# Side-chain replacements in a minibinder against a Bacteroidota iron chaperone

The target was an iron chaperone from Bacteroidota.

Target sequence: MNKTYKTIDEYIDLQEPRVRSVLERVRKAISKAAPNATETISYAMPTFKYYGYLVHFAVFKNHIGLYPSPDVIVAFEEELKEYKTSKKAVQFLLHKPIPYDLIANITKFRVKQNYDKAKKI

Starting binder: DNYFSIERVIKLIEILGKIDGLSEDEIDDKIIALRELYLDDDDDEDDDPELSEEKVLEFLEEQFPNLDKKLIRKVVEKQLN

The two are predicted to dock like this:
Amino acid sequence: MNKTYKTIDEYIDLQEPRVRSVLERVRKAISKAAPNATETISYAMPTFKYYGYLVHFAVFKNHIGLYPSPDVIVAFEEELKEYKTSKKAVQFLLHKPIPYDLIANITKFRVKQNYDKAKKI
Amino acid sequence: DNYFSIERVIKLIEILGKIDGLSEDEIDDKIIALRELYLDDDDDEDDDPELSEEKVLEFLEEQFPNLDKKLIRKVVEKQLN
């Protein structure tokens, strides 16, 4: 009701045609790496959950933003050296190859983090 | 009483960025910063958080230091309508 997008399908369908296939490939890389995660929209962006927030992603005019957690930005510092990062996000330029395997590996790391945290009660 | 969804604050950033003459990349960096502010909450529930008007003004004033604070407040008030 207050959300512009209710599903990841709706989010992608409202984007320019030129980015839809890239967004579906990012979505697929994450879902394949986290087969038990659920999809939603949070913070106005595609979101995966598995024992809490897992990863978010969004499209900007010239890049894809991935929000995997501050822990990932630190833990994957070497793999992320060529990309622009902030405290909680990494940017992948749309005119360059999107690193779907890296996105998948980041997702697997987050799956393990959330699972281990949830089981240490 | 005045609370803002992330979508409304994103729109405010776009408006103020155009007024400030910022590039699209500079505007996008501020949207990233906004999302990081919302993501500071370690929330296990998927409730879309809202920011108070006070917090929105504080963020926007920080992000647009070259704009007059009265202009920023006027733009924020206009988006309440």
């Amino acid at each position: 009701m207050n959300k512009t997008y209710k599903t990841i399908d709706e989010y992608i369908d409202l984007q320019e045609p030129r980015v839809r296939s890239v967004l579906e490939r990012v979505r697929k890389a994450i879902s394949k790496a986290a087969p038990n995660a659920t999809e939603t929209i949070s913070y106005a962006m595609p979101t995966f959950k598995y024992y809490g927030y897992l990863v978010h992603f969004a499209v900007f005019k010239n890049h894809i933003g991935l929000y995997p957690s501050p822990d990932v930005i630190v833990a994957f510092e070497e793999e992320l050296k060529e990309y622009k990062t902030s405290k909680k996000a990494v940017q992948f330029l749309l005119h360059k190859p999107i690193p779907y395997d890296l996105i998948a590996n980041i997702t697997k790391f987050r799956v393990k983090q959330n699972y281990d945290k949830a089981k240490k009660i | 009483d005045n609370y803002f969804s992330i979508e409304r604050v994103i729109k405010l950033i776009e408006i103020l960025g155009k007024i400030d003459g910022l590039s699209e990349d500079e505007i996008d960096d501020k949207i990233i910063a906004l999302r990081e502010l919302y993501l500071d909450d370690d929330d296990d529930e998927d409730d879309d958080p809202e920011l108070s008007e006070e917090k929105v003004l504080e963020f926007l004033e920080e992000q647009f230091p070259n704009l007059d604070k009265k202009l920023i407040r006027k733009v924020v008030e206009k988006q309440l309508n």

All structures and binding effects described here were predicted by computer, and none was measured experimentally.

## Round 1: D40E

The starting binder was the first template, meaning the best design so far. D40E lengthened a loop aspartate that formed a salt bridge with target K88. Predicted affinity fell, and the replacement was dropped. No reliable pose emerged, leaving the cause unclear.

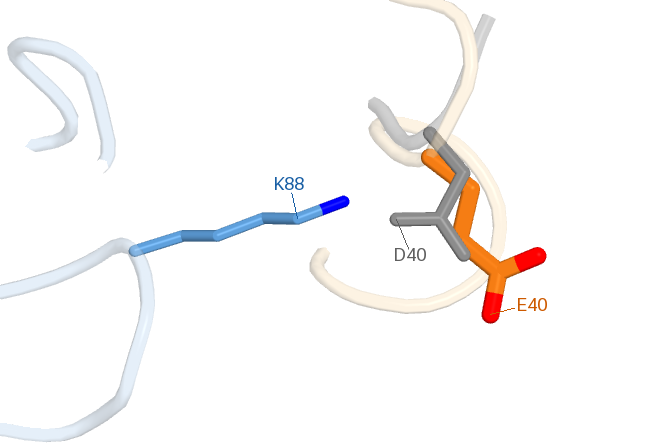
D40E near target K88, with the old side chain gray, the new one orange and target residues blue. Here and below, any dashes link polar atoms that lie close in one sampled model; the text goes by what most predictions agree on, which may be fewer bonds.

## Round 2: R35H

In the binder's second helix, R35 lay against target M45 and Y67 and hydrogen-bonded to the backbone of target Y43 and A44. With R35H, predicted affinity held steady, and the template stayed. Histidine kept the packing and traded those bonds for one to target Y67, apparently an even exchange.

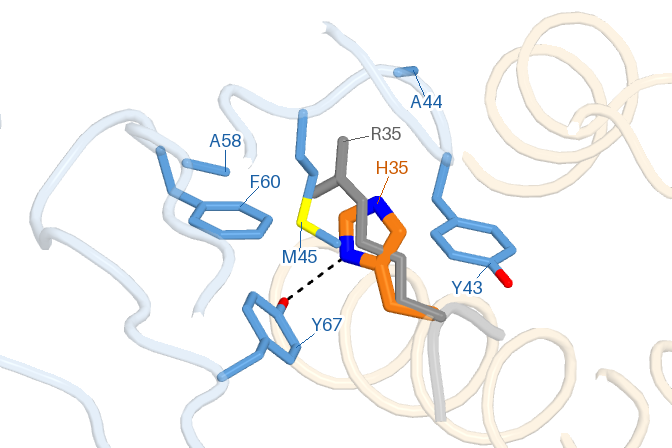
R35H among target Y43, A44, M45, F60 and Y67.

## Round 3: Y3N/R35H/L39I

R35H returned with two loop replacements. Binder Y3 had no lasting contact, while L39 rested on target Y43, H56 and Y67 and bonded through its backbone to target K88.

Predicted affinity rose, making this the template. N3 remained free, H35 also reached target F60, and I39 lost only target H56. Binder D25, D28 and D40 gained hydrogen bonds to target N62, K61 and Y43, respectively. The helix may have seated better, though no single replacement could be credited.

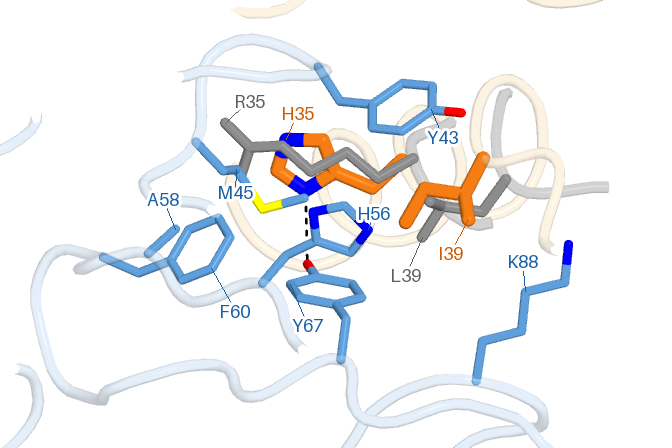
R35H and L39I beside target Y43, M45, H56, F60, Y67 and K88.

## Round 4: E24D/E36N/D46R

On the second helix, E24 touched target K61, while E36 hydrogen-bonded to target S86 and K88 and leaned on the latter. Binder loop residue D46 had no stable partner.

Predicted affinity was essentially unchanged, so the template remained. D24 kept its contact, N36 kept the hydrogen bonds, and R46 grazed target Y53. Hydrogen bonding may have mattered more than charge at binder position 36.

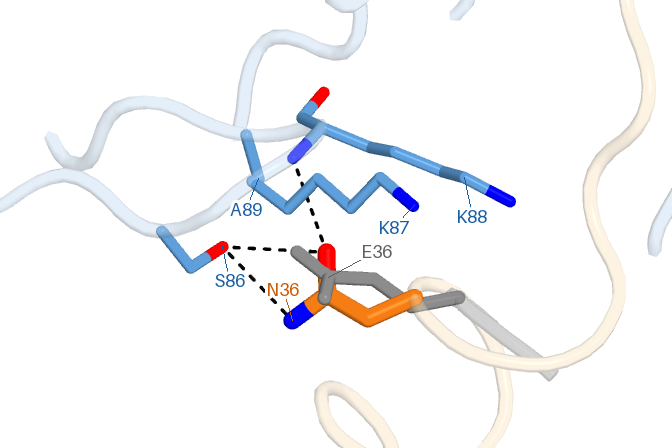
E36N beside target S86, K87, K88 and A89.

## Round 5: E36P/D40S/E50P

These replacements affected binder E36, bonded to target S86 and K88; D40, whose backbone bonded to target Y43; and E50, which brushed target M1. Predicted affinity fell sharply, and all were discarded. The complex could not be modelled reliably. Proline lacks a backbone NH and disrupts helices, making E36P a plausible but unproven culprit.

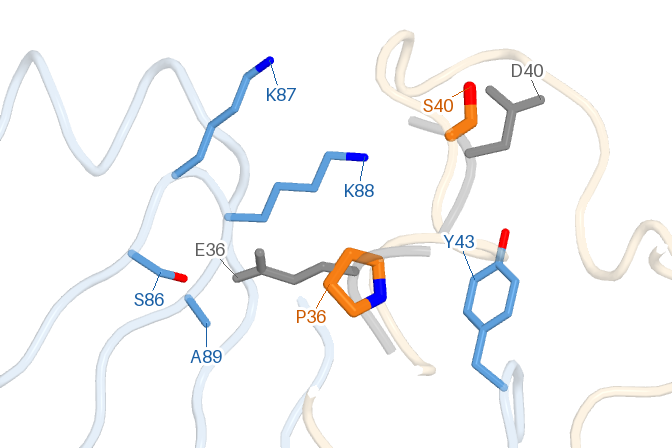
E36P and D40S with target Y43 and S86 through A89.

## Round 6: I6V/D28K/E36K

Binder I6, in the first helix, touched target Y43. D28 met target F60 and the K61 backbone, and E36 held target S86 and K88. A steep fall in predicted affinity ruled the set out. There was no dependable pose, but two charge reversals facing a lysine-rich surface suggested repulsion.

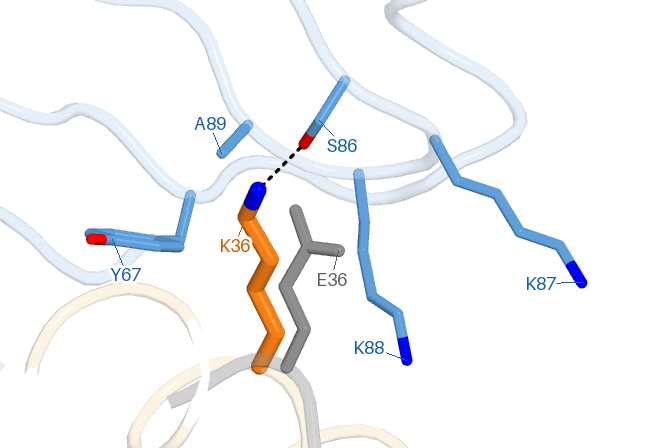
E36K near target Y67 and S86 through A89.

## Round 7: E7A

E7A shortened a first-helix residue that sat against target A44. Predicted affinity rose, and this design became the template.

Alanine only skimmed target K3, T4 and A44. Binder I39 gained packing on target M45 and binder D46 a salt bridge to target K49, while contacts with target P70, K84 and Q91 disappeared. Removing a bulky, charged group perhaps let the binder settle differently.

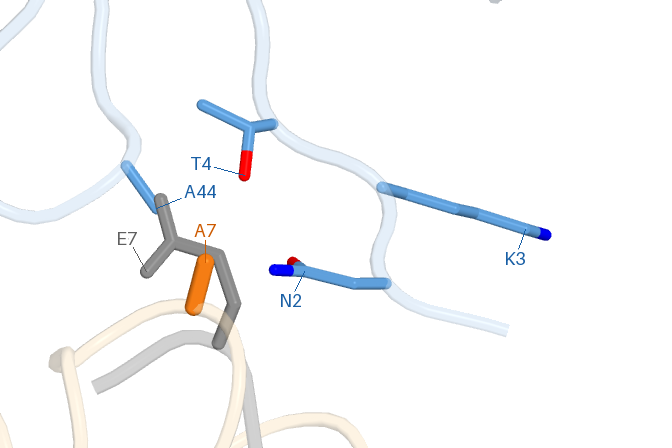
E7A near target N2, K3, T4 and A44.

## Round 8: D48V

Binder loop residue D48 lay on target S42 and hydrogen-bonded to the target Y43 backbone. D48V brought a large fall in predicted affinity and was rejected. Valine merely packed on target Y43, and binder H35 also lost its bond to that residue's backbone. The aspartate probably served as a polar anchor.

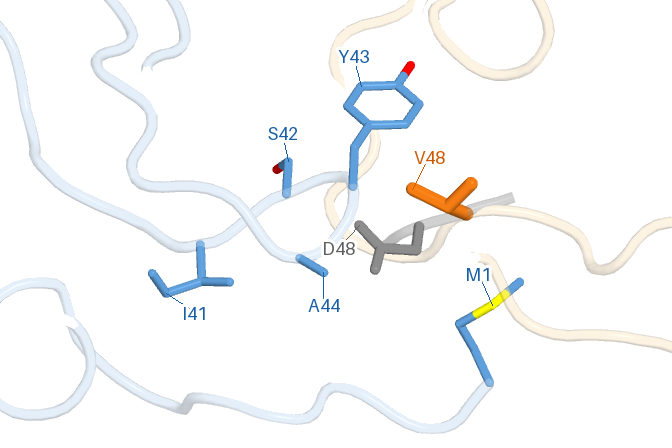
D48V beside target S42, Y43 and A44.

## Round 9: E36K/D41H/D47S

Binder E36 still engaged target S86 and K88. In the loop, D41 touched target S69 and D47 grazed target Y53. Predicted affinity fell steeply, leaving the template in place. No trustworthy pose was found. E36K again drew suspicion, given nearby target K87 and K88, but it was never tested alone.

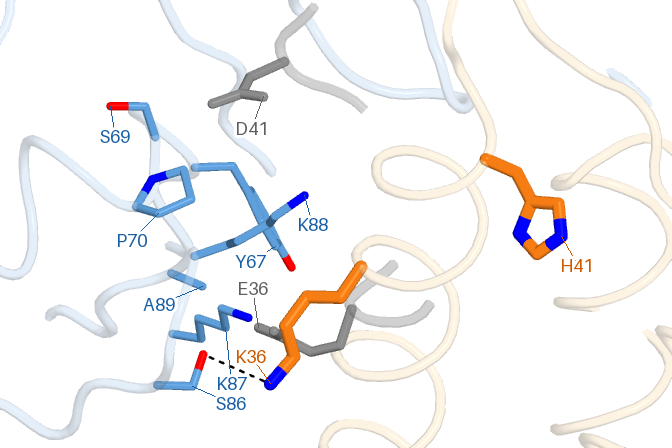
E36K and D41H with target S69, P70 and S86 through A89.

## Round 10: H35E

Binder H35 packed on target M45 and Y67, hydrogen-bonding to Y67 and the target Y43 backbone. With H35E, predicted affinity fell heavily, and histidine was retained.

Glutamate lost only the bond to target Y43, which histidine had lacked without penalty in round 2. Since arginine also worked here, the likelier problem was negative charge in a partly hydrophobic site.

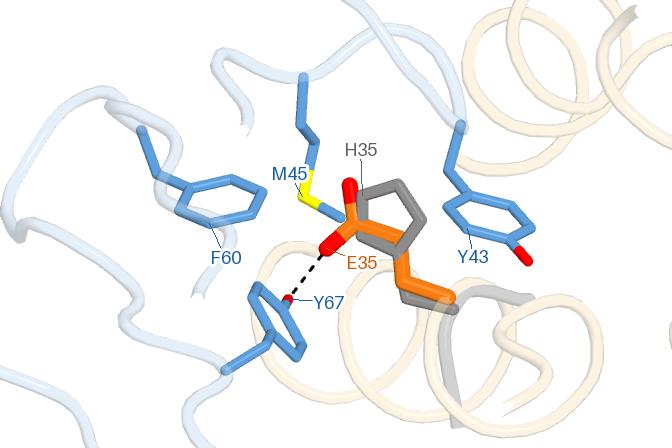
H35E among target Y43, M45, F60 and Y67.

## Round 11: K11E/D47E/D48W

Binder K11, on the first helix, touched target M1; D47 brushed target Y53; and D48 held target S42 and Y43. The combination was set aside after a large fall in predicted affinity. Neither glutamate found a steady partner, and W48 scarcely reached target Y43. As with valine, losing the aspartate's hydrogen bond may have contributed.

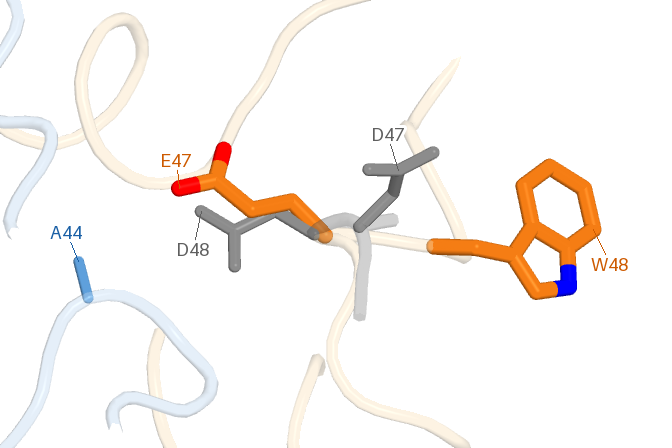
D48W and D47E near target A44, with the old binder laid onto the new pose.

## Round 12: R8K

First-helix residue R8 rested against target N2. R8K left predicted affinity about level and was not adopted. Lysine made no persistent contact, suggesting that the original one mattered little.

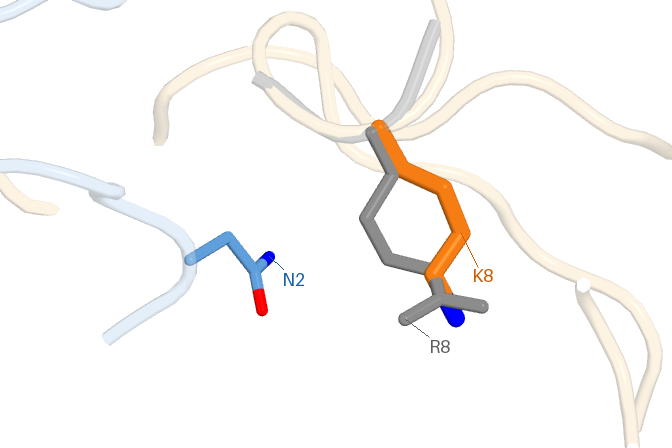
R8K near target N2.

## Round 13: D46N

D46N neutralized the binder's loop partner for target K49. Predicted affinity fell, so aspartate stayed. Asparagine lost the salt bridge and only brushed target Y43 and Y53, while other contacts shifted. Arginine had been tolerated here in round 4, before the bridge formed, so the charge's value probably depended on the template.

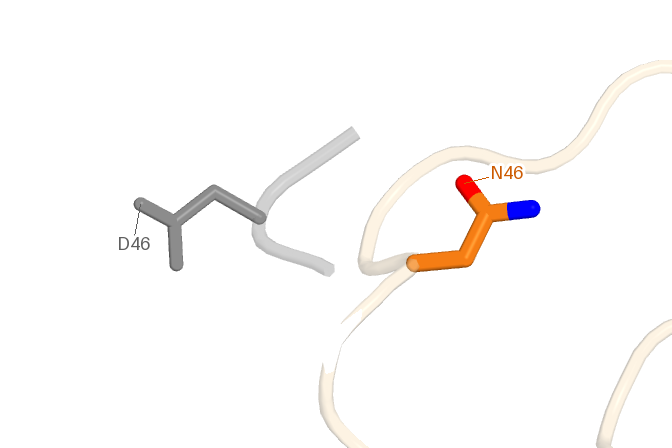
D46N, with the old binder laid onto the new pose and no target residue close enough to draw.

## Round 14: L37H

L37, on the second helix, made glancing contact with target K88. Predicted affinity hardly moved with L37H, and the template stood. Histidine touched just as lightly, consistent with a peripheral position, although binder I39 slipped off target M45.

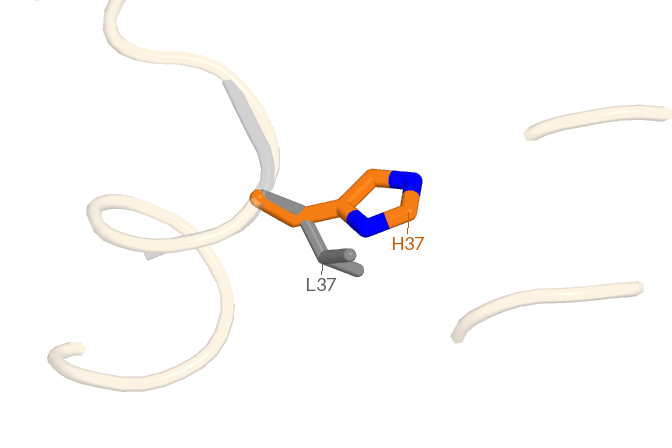
L37H, with no target residue close enough to draw.

## Round 15: D42N

Binder loop residue D42 formed a salt bridge with target K117. D42N caused a fall in predicted affinity and was not kept. The similarly sized amide barely reached that lysine, pointing to charge as the useful feature.

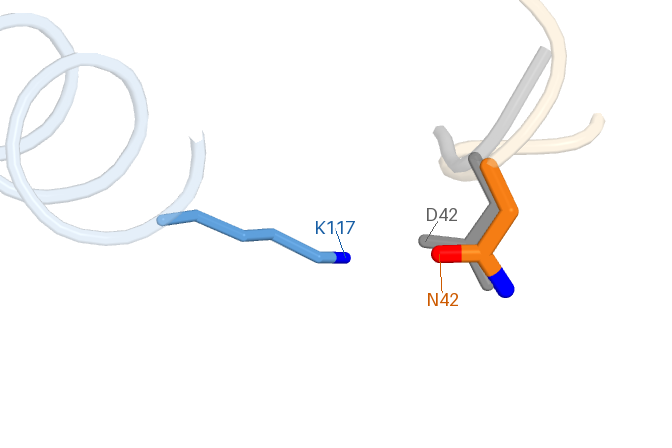
D42N near target K117.

## Round 16: K11I/D29E/I32M

Binder K11 touched target M1. On the second helix, D29 had no steady partner in this template, and I32 packed on target F60. Predicted affinity rose, and all three replacements were carried forward.

E29 restored a salt bridge to target K84 and a hydrogen bond to target Q91. M32 spread across target F60, H63, Y67 and Q91. I11 added target K3, which binder A7 and I10 now packed against and binder E14 paired with. Longer reach and removal of a positive charge plausibly helped, though their shares were unresolved.

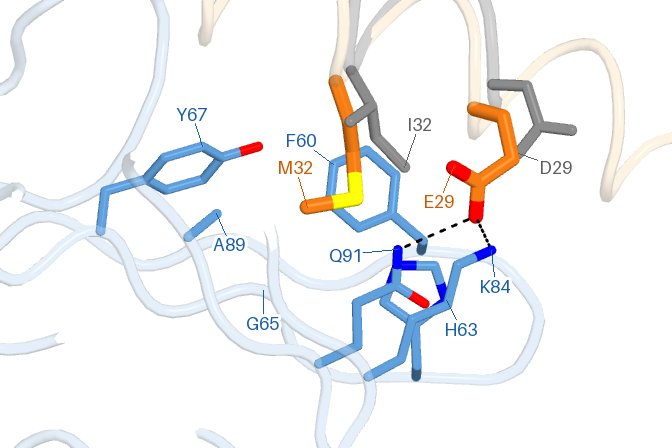
I32M and D29E among target F60, H63, Y67, K84 and Q91.

## What the target favored

The best design carried Y3N/E7A/K11I/D29E/I32M/R35H/L39I, with a confidently modelled interface and predicted affinity far above the start.

Final binder: DNNFSIARVIILIEILGKIDGLSEDEIDEKIMALHELYIDDDDDEDDDPELSEEKVLEFLEEQFPNLDKKLIRKVVEKQLN

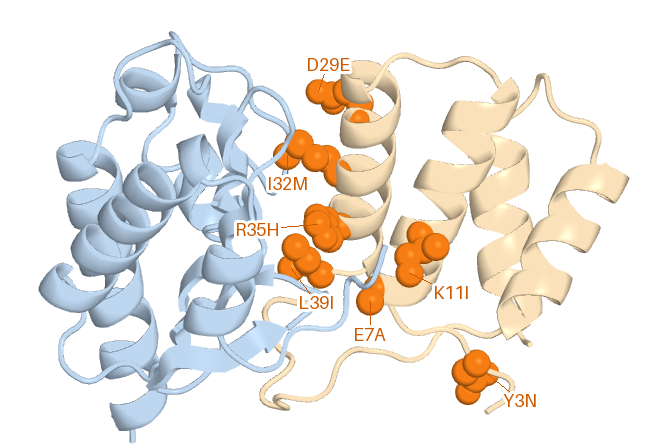
The final complex, with the target pale blue, the binder pale orange and changed side chains as orange spheres.

The predictions favored hydrophobic side chains at binder positions 6, 31, 32 and 39, covering target Y43, M45, F60 and Y67, with histidine or arginine at 35. On the first helix, they favored a small residue at 7 and, less certainly, a nonpolar one at 11.

Around that core, the best model paired binder E14, E24, E29, D42 and D46 with target K3, K61, K84, K117 and K49, respectively. Binder D28, E36 and D48 supplied hydrogen bonds, and position 40 fared best as aspartate.

The predictions argued against glutamate at binder position 35, hydrophobic residues at 48, and neutralizing 42 or 46 once paired. Lysine at 28 or 36 and proline at 36 also looked unfavorable, though they were tested only in combinations.